# Designing an antibody against a cupin domain-containing protein

A tryptophan lies among the strands of this site on a cupin domain-containing protein, with charged residues on the helix and loops nearby. What does such a surface ask of an antibody Fv? None of these binders has been made or assayed, so structures and outcomes alike are computed predictions.

Target: MAPVTIEHRSHGGPAAPDPGAIEAALRREAREVYGWSNAPGDRYGEHDHGYTKVLYCTRGSIDFVLADGRRVAMRPGDRLVLPPRTRHSAVVGPEGCACVEGKLPA

Starting antibody: VH: EVQLLESGGGLVQPGGSLRLSCAASGFTLSDYVMMWVRQAPGKGLEWVSSINPGEGGTFYADTVKGRFTISRDNSKNTLYLQMNSLRAEDTAVYYCARNSGPSLFVFQYWGQGTLVTVSS VL: QSALTQPASVSGSPGQSITISCTGTSSDVLMGYFVSWYQQHPGKAPKLMIYDVSKRPSGVSNRFSGSKSGNTASLTISGLQAEDEADYYCSSYYHKNGWVFGTGTKVTVL

The predicted pose of the binder on its target:
Amino acid sequence: MAPVTIEHRSHGGPAAPDPGAIEAALRREAREVYGWSNAPGDRYGEHDHGYTKVLYCTRGSIDFVLADGRRVAMRPGDRLVLPPRTRHSAVVGPEGCACVEGKLPA
Amino acid sequence: EVQLLESGGGLVQPGGSLRLSCAASGFTLSDYVMMWVRQAPGKGLEWVSSINPGEGGTFYADTVKGRFTISRDNSKNTLYLQMNSLRAEDTAVYYCARNSGPSLFVFQYWGQGTLVTVSS
Amino acid sequence: QSALTQPASVSGSPGQSITISCTGTSSDVLMGYFVSWYQQHPGKAPKLMIYDVSKRPSGVSNRFSGSKSGNTASLTISGLQAEDEADYYCSSYYHKNGWVFGTGTKVTVL
Repeated sequence: MAPVTIEHRSHGGPAAPDPGAIEAALRREAREVYGWSNAPGDRYGEHDHGYTKVLYCTRGSIDFVLADGRRVAMRPGDRLVLPPRTRHSAVVGPEGCACVEGKLPA
Repeated sequence: EVQLLESGGGLVQPGGSLRLSCAASGFTLSDYVMMWVRQAPGKGLEWVSSINPGEGGTFYADTVKGRFTISRDNSKNTLYLQMNSLRAEDTAVYYCARNSGPSLFVFQYWGQGTLVTVSS
Repeated sequence: QSALTQPASVSGSPGQSITISCTGTSSDVLMGYFVSWYQQHPGKAPKLMIYDVSKRPSGVSNRFSGSKSGNTASLTISGLQAEDEADYYCSSYYHKNGWVFGTGTKVTVL
């Protein structure tokens, strides 16, 4: 199975950015934007998408788990790009999470 | 200038079907999370269903799952709620709502509501 | 579907402050992230008053404020006025259940 390339950017600052600022940044780069949240310990089963997805963690934490077993830890302000057909699952952190996502141009 | 106008409410028998429409103007409906919220006479608000933009999916309250279907027609800029197997407890004013600009988790724009009465 | 519990009614005299509570059952983290408050006058659609626990949309008076402590969110109306007489609903987002509204509180201005 060929490896899938994922783009991950950590926020890098000492304080979590304002969720509204994160939503504004997402709207500048993506279309069809929406948010979601989960309770502590929630899990997402493995799935994929036919488009390039960009998402940001806005609150709490969530780990994305790739088909090759690599985990991508997401904290507030972190950005993740999932290319089309990138199989992934997720485990929500101990305080829950909130994320916002959208569709990147081809 | 954002406007939402519900229609299609009326009197229907138990077990019957009804389709509600929500005509949107001032924005492109398919770019936003849209939802239906209902309010039984003298009761509180109850979320019914939502639809995310693009391929983000549809979601339903347990009380309507399997009986109601949310959809949209992008060419008509219109949201729909297909209601099947209607029951007396579905009697309510049905509001259409769009998520707001200040947050992706709240709804600032609401229609006037359309009344659905399920009675024999 | 989980409910958010509110008192059935709260009353106050003009100029007083009142507080409406909204208590979740077991989803404190979800409650804390996305609590919003809606005002509804009779025969009207709901109006968004507070989002993200404590933020006010443009055009909403600073007499309305929101807060959270533990599994309970609160809406406070200071300087109570006759037009504040309405029903008030808290709301939160639960991914599995979608949006959840509170049981509602009727505010009466004496």

HC and LC mark the antibody's heavy and light chains, and residues without a chain label belong to the target. Numbering runs sequentially along each chain. Every round edits the working design, the best so far.

## Round 1: HC L104F

HC L104, in CDR-H3, nestles against E23, V33, Y34 and V100 and makes a backbone hydrogen bond to E23. Can phenylalanine take its place?

Prediction: The modelled interface deteriorates sharply, so leucine stays. No reliable pose emerges, perhaps because this patch needs leucine's particular shape.

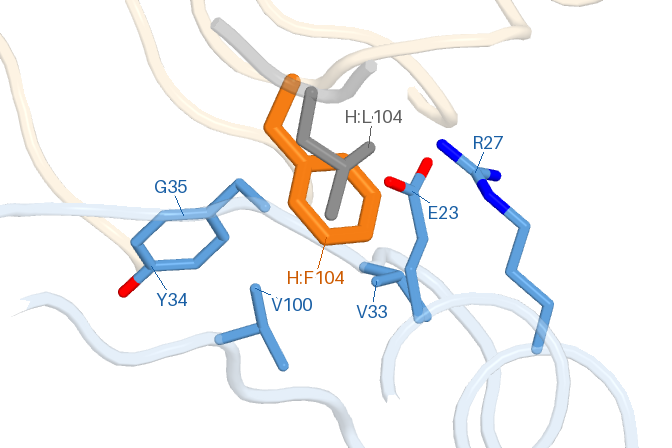
HC L104F, with the old side chain gray, the new orange, and target E23, V33, Y34 and V100 blue. These views use one predicted model apiece and draw its polar contacts as dashes; only those that persist from model to model count as bonds in the text.

## Round 2: HC D31E/F105W

HC D31, in CDR-H1, forms a salt bridge with R31, while HC F105, in CDR-H3, rests on G35, W36 and V100. What happens when both grow?

Prediction: The modelled interface improves, and both edits enter the working design. Glutamate keeps the bridge, leans on R31 and hydrogen-bonds to the E32 backbone, despite that residue's like charge. Tryptophan covers G35, W36 and A98 and hydrogen-bonds to E23. Longer reach and the indole NH plausibly help, though their shares cannot be separated.

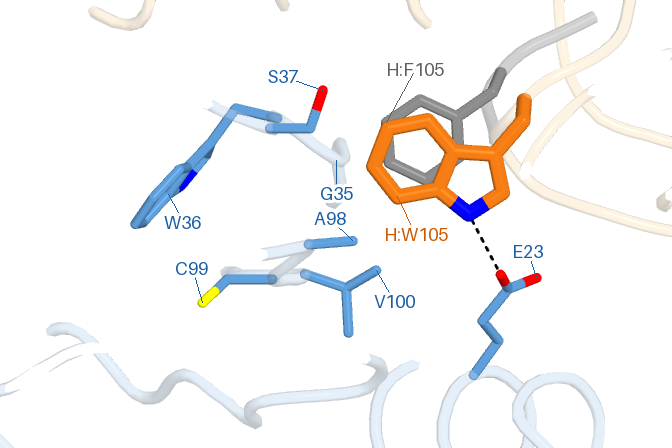
HC F105W with target E23, G35, W36, A98 and V100.

## Round 3: HC S103G/L104V

In CDR-H3, HC S103 grazes E23 and R27, beside HC L104 on its largely hydrophobic patch. How do smaller residues fare?

Prediction: The modelled interface deteriorates greatly, and the pair is dropped. The antibody cannot be placed with confidence. Valine may fall short of the patch, but either edit could contribute.

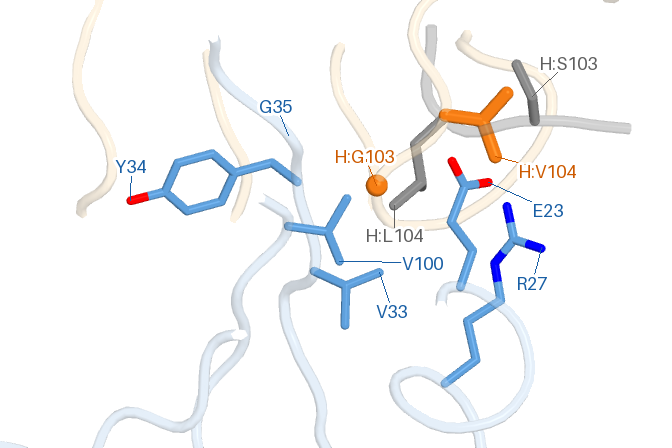
HC S103G/L104V laid onto the earlier pose, with target E23, R27, Y34 and V100.

## Round 4: HC L104T

Can threonine serve where HC L104 meets E23, V33, Y34 and V100?

Prediction: Again the modelled interface deteriorates severely, and leucine remains. There is no dependable pose. With larger and smaller replacements both faring badly, a close nonpolar fit seems to matter.

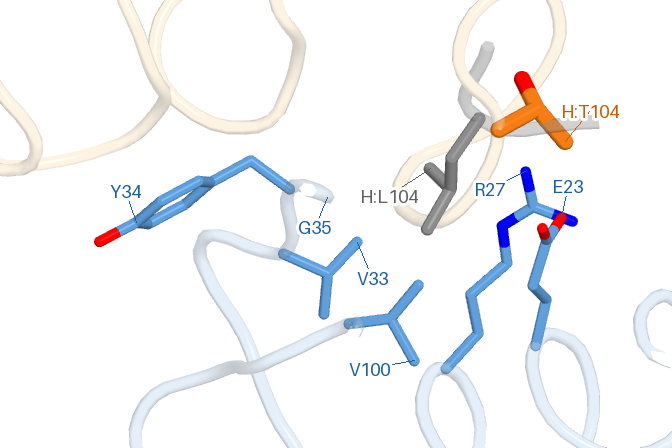
HC L104T laid onto the earlier pose, with target E23, V33, Y34 and V100.

## Round 5: LC Y94I

LC Y94, in CDR-L3, has no lasting contact with the target. Does isoleucine make a difference?

Prediction: The modelled interface deteriorates markedly, so tyrosine is retained. Isoleucine makes no consistent contact either, but the pose shifts. Tyrosine may support the loop's shape.

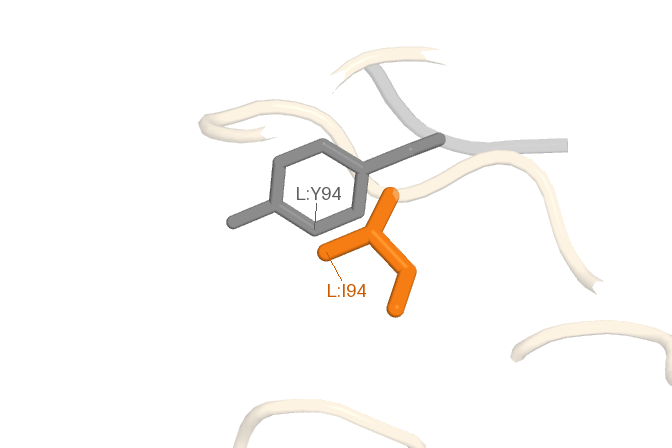
LC Y94I, with the old binder laid onto the new pose and no target residue near enough to draw.

## Round 6: HC G101A

HC G101, in CDR-H3, only brushes R27. What does an added methyl group do?

Prediction: With alanine, the modelled interface deteriorates steeply, and glycine stays. No trustworthy pose results. The loop may need glycine's small size or backbone freedom.

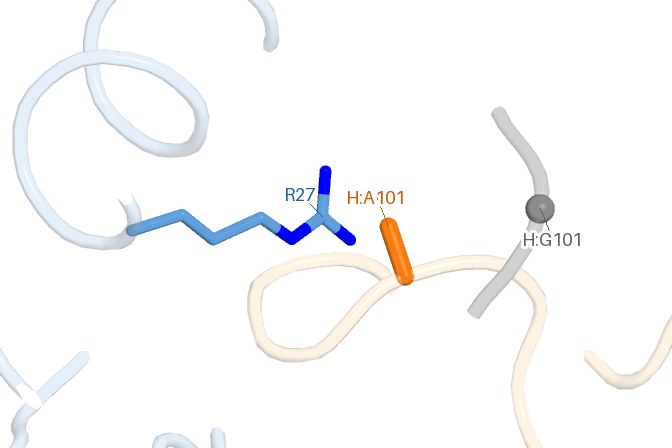
HC G101A laid onto the earlier pose, with target R27.

## Round 7: HC P53T/LC K55Y

HC P53, in CDR-H2, sits against E32 and Y34, and LC K55, in CDR-L2, forms a salt bridge with D18. How do threonine and tyrosine compare?

Prediction: The modelled interface deteriorates heavily, and neither is kept. The pose is uncertain. Losing proline's rigidity, lysine's charge or both could be responsible.

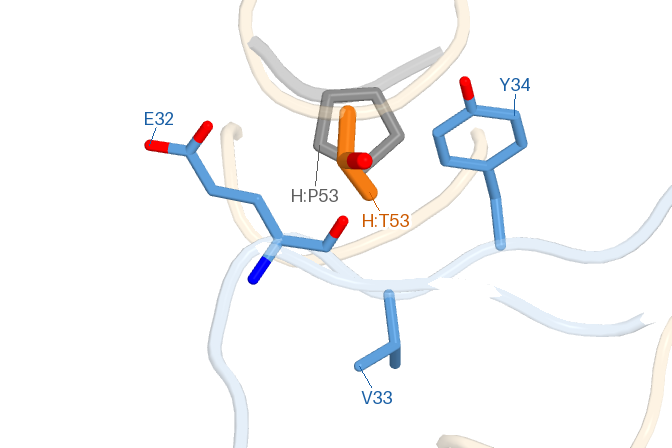
HC P53T laid onto the earlier pose, with target E32, V33 and Y34.

## Round 8: HC P102S

HC P102, in CDR-H3, scarcely reaches E23. What follows when it becomes serine?

Prediction: The modelled interface improves, and serine is carried forward. It touches E23 just as lightly, so contacts do not explain the gain. A freer backbone may let the loop settle.

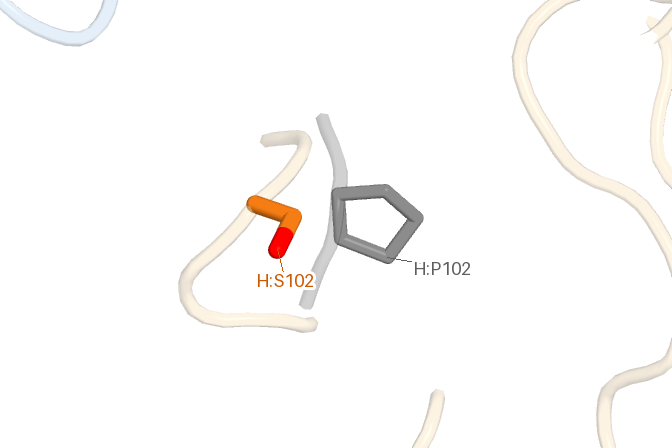
HC P102S, with no target residue near enough to draw.

## Round 9: HC G54N/LC G32L

HC G54, in CDR-H2, skims E32, while LC G32, in CDR-L1, has no stable target contact. What if both acquire side chains?

Prediction: The modelled interface deteriorates, so both glycines remain. Asparagine hydrogen-bonds to the side chain and backbone of E32 and lies against E32, Y51 and K103; leucine finds no steady partner. Strain at either former glycine might outweigh the added contacts.

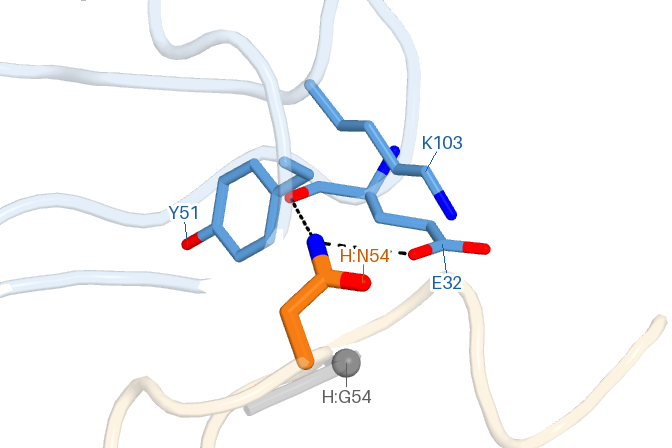
HC G54N with target E32, Y51 and K103.

## Round 10: HC V106S/LC V29K

Neither HC V106, in CDR-H3, nor LC V29, in CDR-L1, consistently touches the target. Do polar replacements matter?

Prediction: Both join the working design, because the modelled interface improves. Neither gains a steady contact. Elsewhere, HC W105 picks up packing with A98, and LC Y33 gains packing with C97 and a hydrogen bond to the E95 backbone, while HC S100 loses a backbone hydrogen bond to R27. The benefit seems indirect and could come from either edit.

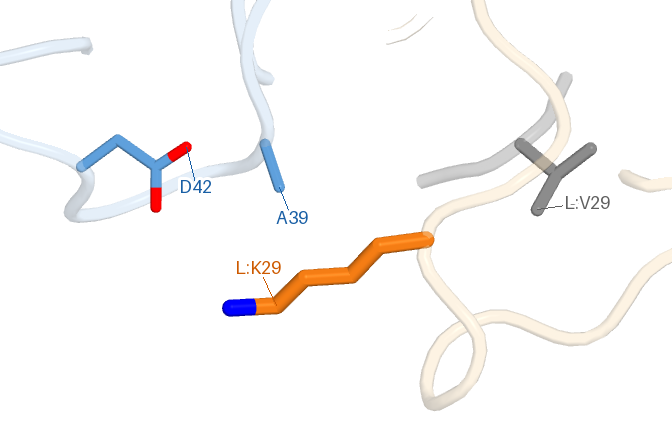
LC V29K, with the old binder laid onto the new pose, and target A39 and D42.

## Round 11: HC S103G/LC Y93F

HC S103 lightly touches E23, and LC Y93, in CDR-L3, lies against W36 and S37. What happens without their hydroxyls?

Prediction: The modelled interface holds about level, and the working design stands. Glycine makes a backbone hydrogen bond to E23, while HC W105 loses its bond there. Phenylalanine keeps W36 and makes a backbone hydrogen bond to S37. These trades may cancel, and glycine's tolerance here points toward HC L104V as the problem in round 3.

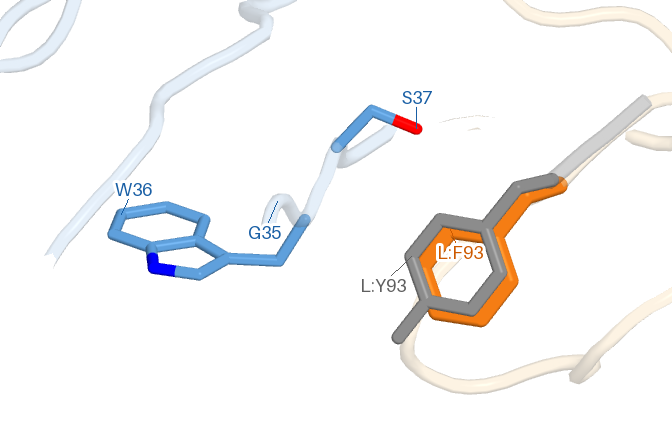
LC Y93F with target G35, W36 and S37.

## Round 12: HC S103L

HC S103 still makes only glancing contact with E23. How does leucine do there?

Prediction: The modelled interface deteriorates sharply, leaving serine in place. Leucine meets E23 and V100 and makes a backbone hydrogen bond to E23. LC F34 gains S37, LC H95 gains Y44, and LC D52 forms a salt bridge with R59. However, HC L104 loses its bond to E23, and packing is lost between HC E31 and R31 and between HC V33 and Y34. The bulk probably displaces the heavy chain.

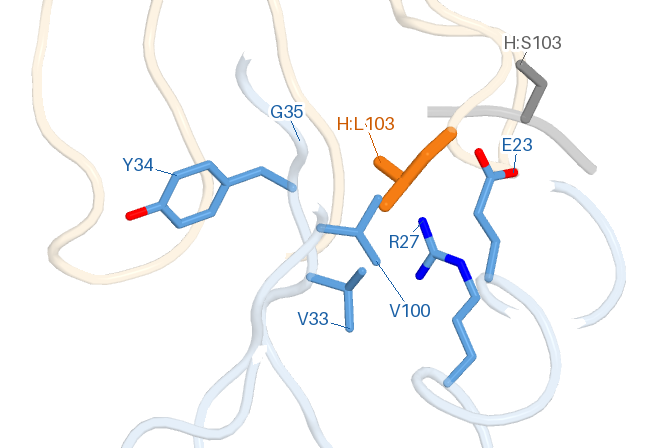
HC S103L with target E23, R27, Y34 and V100.

## Round 13: LC Y33F

LC Y33, in CDR-L1, rests on R59, C97 and A98 and hydrogen-bonds to the E95 backbone. Is its hydroxyl needed?

Prediction: The modelled interface is essentially unchanged, and tyrosine stays. Phenylalanine loses the bond but keeps the packing and adds G96, suggesting that the ring does most of the work.

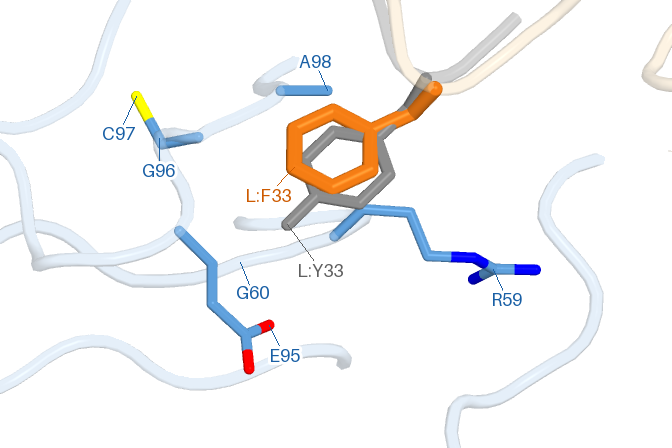
LC Y33F with target R59, E95, G96, C97 and A98.

## Round 14: LC Y33F/D52H

LC Y33 sits on R59, C97 and A98, while LC D52, in CDR-L2, holds a negative charge near E23. What do phenylalanine and histidine do together?

Prediction: The modelled interface fares about the same, so neither is adopted. Phenylalanine packs as in round 13, and histidine touches P19 and hydrogen-bonds to E23. The original repulsion apparently costs little.

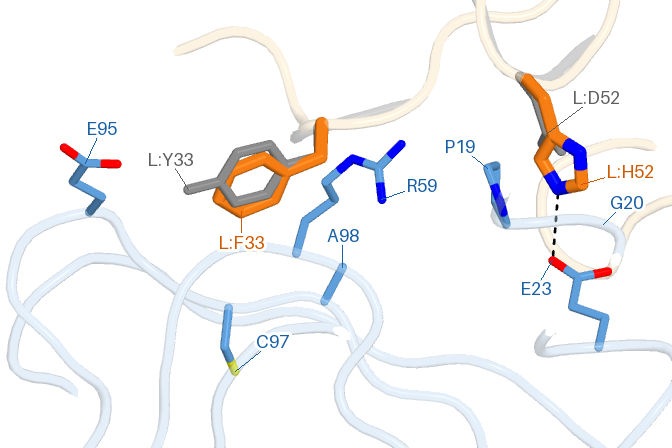
LC Y33F/D52H with target P19, E23, R59, C97 and A98.

## Round 15: HC E31S/P53A

HC E31 pairs with R31 and bonds to the E32 backbone; HC P53 presses on E32, V33 and Y34. Will smaller residues do?

Prediction: The modelled interface deteriorates by a wide margin, and both edits are discarded. Serine merely grazes E32 and V33, alanine keeps only E32, and LC Y33 loses A98. The missing salt bridge and reduced packing are both plausible causes.

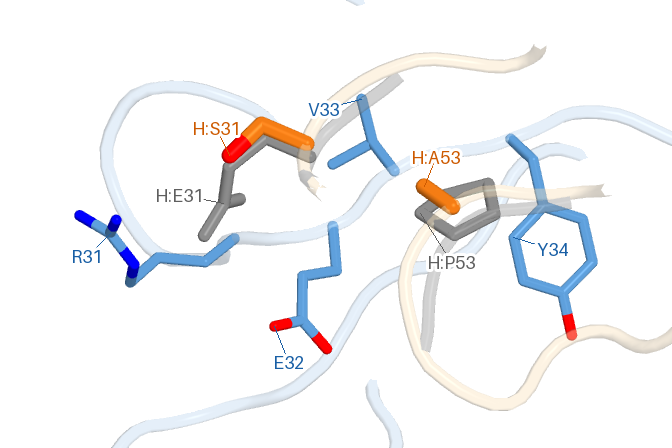
HC E31S/P53A with target R31, E32, V33 and Y34.

## Round 16: LC Y93T

LC Y93 lies against W36 and S37. Does this position need a ring?

Prediction: The modelled interface stays roughly even, and the edit is not kept. Threonine gives up the packing but makes a backbone hydrogen bond to S37. LC Y94 gains a backbone-to-backbone bond with N38 and LC H95 a hydrogen bond to D42, while LC Y33 loses A98. Polar contacts may compensate for the ring.

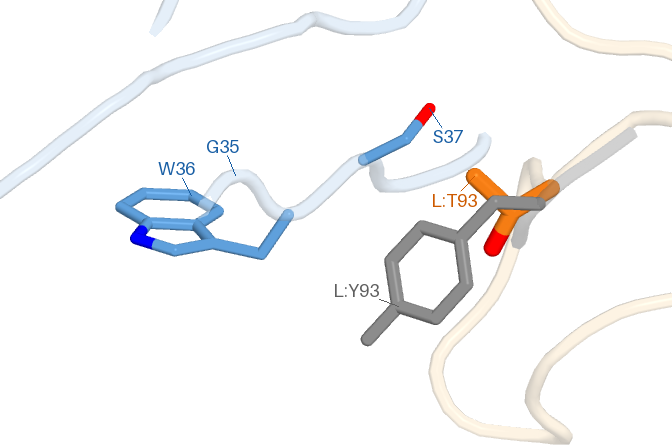
LC Y93T with target G35, W36 and S37.

## Round 17: HC N52H

HC N52, in CDR-H2, leans on Y34. How does histidine suit that aromatic neighbour?

Prediction: The modelled interface deteriorates greatly, so asparagine remains. Histidine still touches Y34, while LC F34 loses T58. These contacts do not readily explain so large a drop.

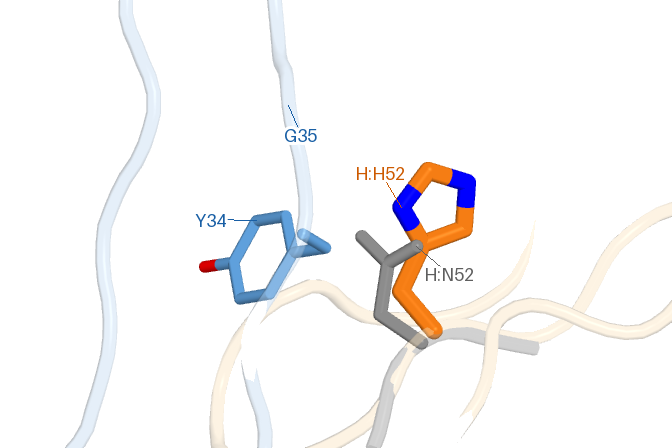
HC N52H with target Y34 and G35.

## What does this target want?

The best design comes from round 10 and carries HC D31E/P102S/F105W/V106S and LC V29K. Its modelled interface improves greatly on the start and is predicted with confidence.

Final antibody: VH: EVQLLESGGGLVQPGGSLRLSCAASGFTLSEYVMMWVRQAPGKGLEWVSSINPGEGGTFYADTVKGRFTISRDNSKNTLYLQMNSLRAEDTAVYYCARNSGSSLWSFQYWGQGTLVTVSS VL: QSALTQPASVSGSPGQSITISCTGTSSDKLMGYFVSWYQQHPGKAPKLMIYDVSKRPSGVSNRFSGSKSGNTASLTISGLQAEDEADYYCSSYYHKNGWVFGTGTKVTVL

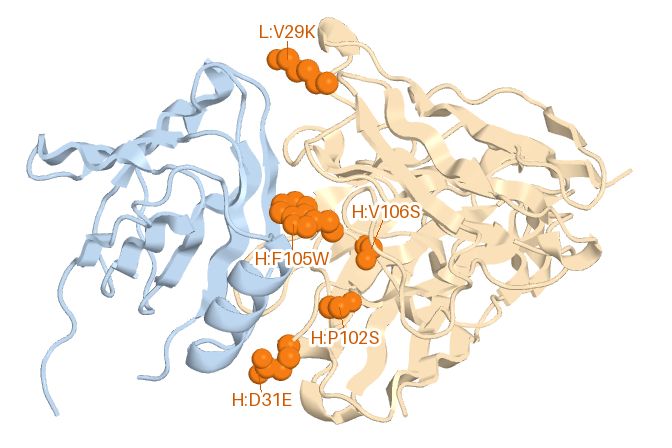
The whole final complex, with the target pale blue, the binder pale orange and side chains changed from the start as orange spheres.

At the centre, the predictions favor leucine at HC 104 against V33, Y34 and V100, beside a tryptophan at HC 105 that covers G35 and W36 and bonds to E23. That tryptophan shares its credit with glutamate at HC 31, facing R31. Asparagine at HC 52 and proline at HC 53 seem worth keeping against Y34, as does lysine at LC 55 opposite D18. Either tyrosine or phenylalanine suits LC 33, and LC 93 accepts threonine as well as a ring.

Around these contacts, the predictions favor glycine at HC 101, serine at HC 102, a small residue at HC 103, tyrosine at LC 94 and the polar pair HC S106 and LC K29. They argue against resizing HC 104, adding bulk at HC 52, 101 or 103, and assuming that extra contacts alone make a better interface.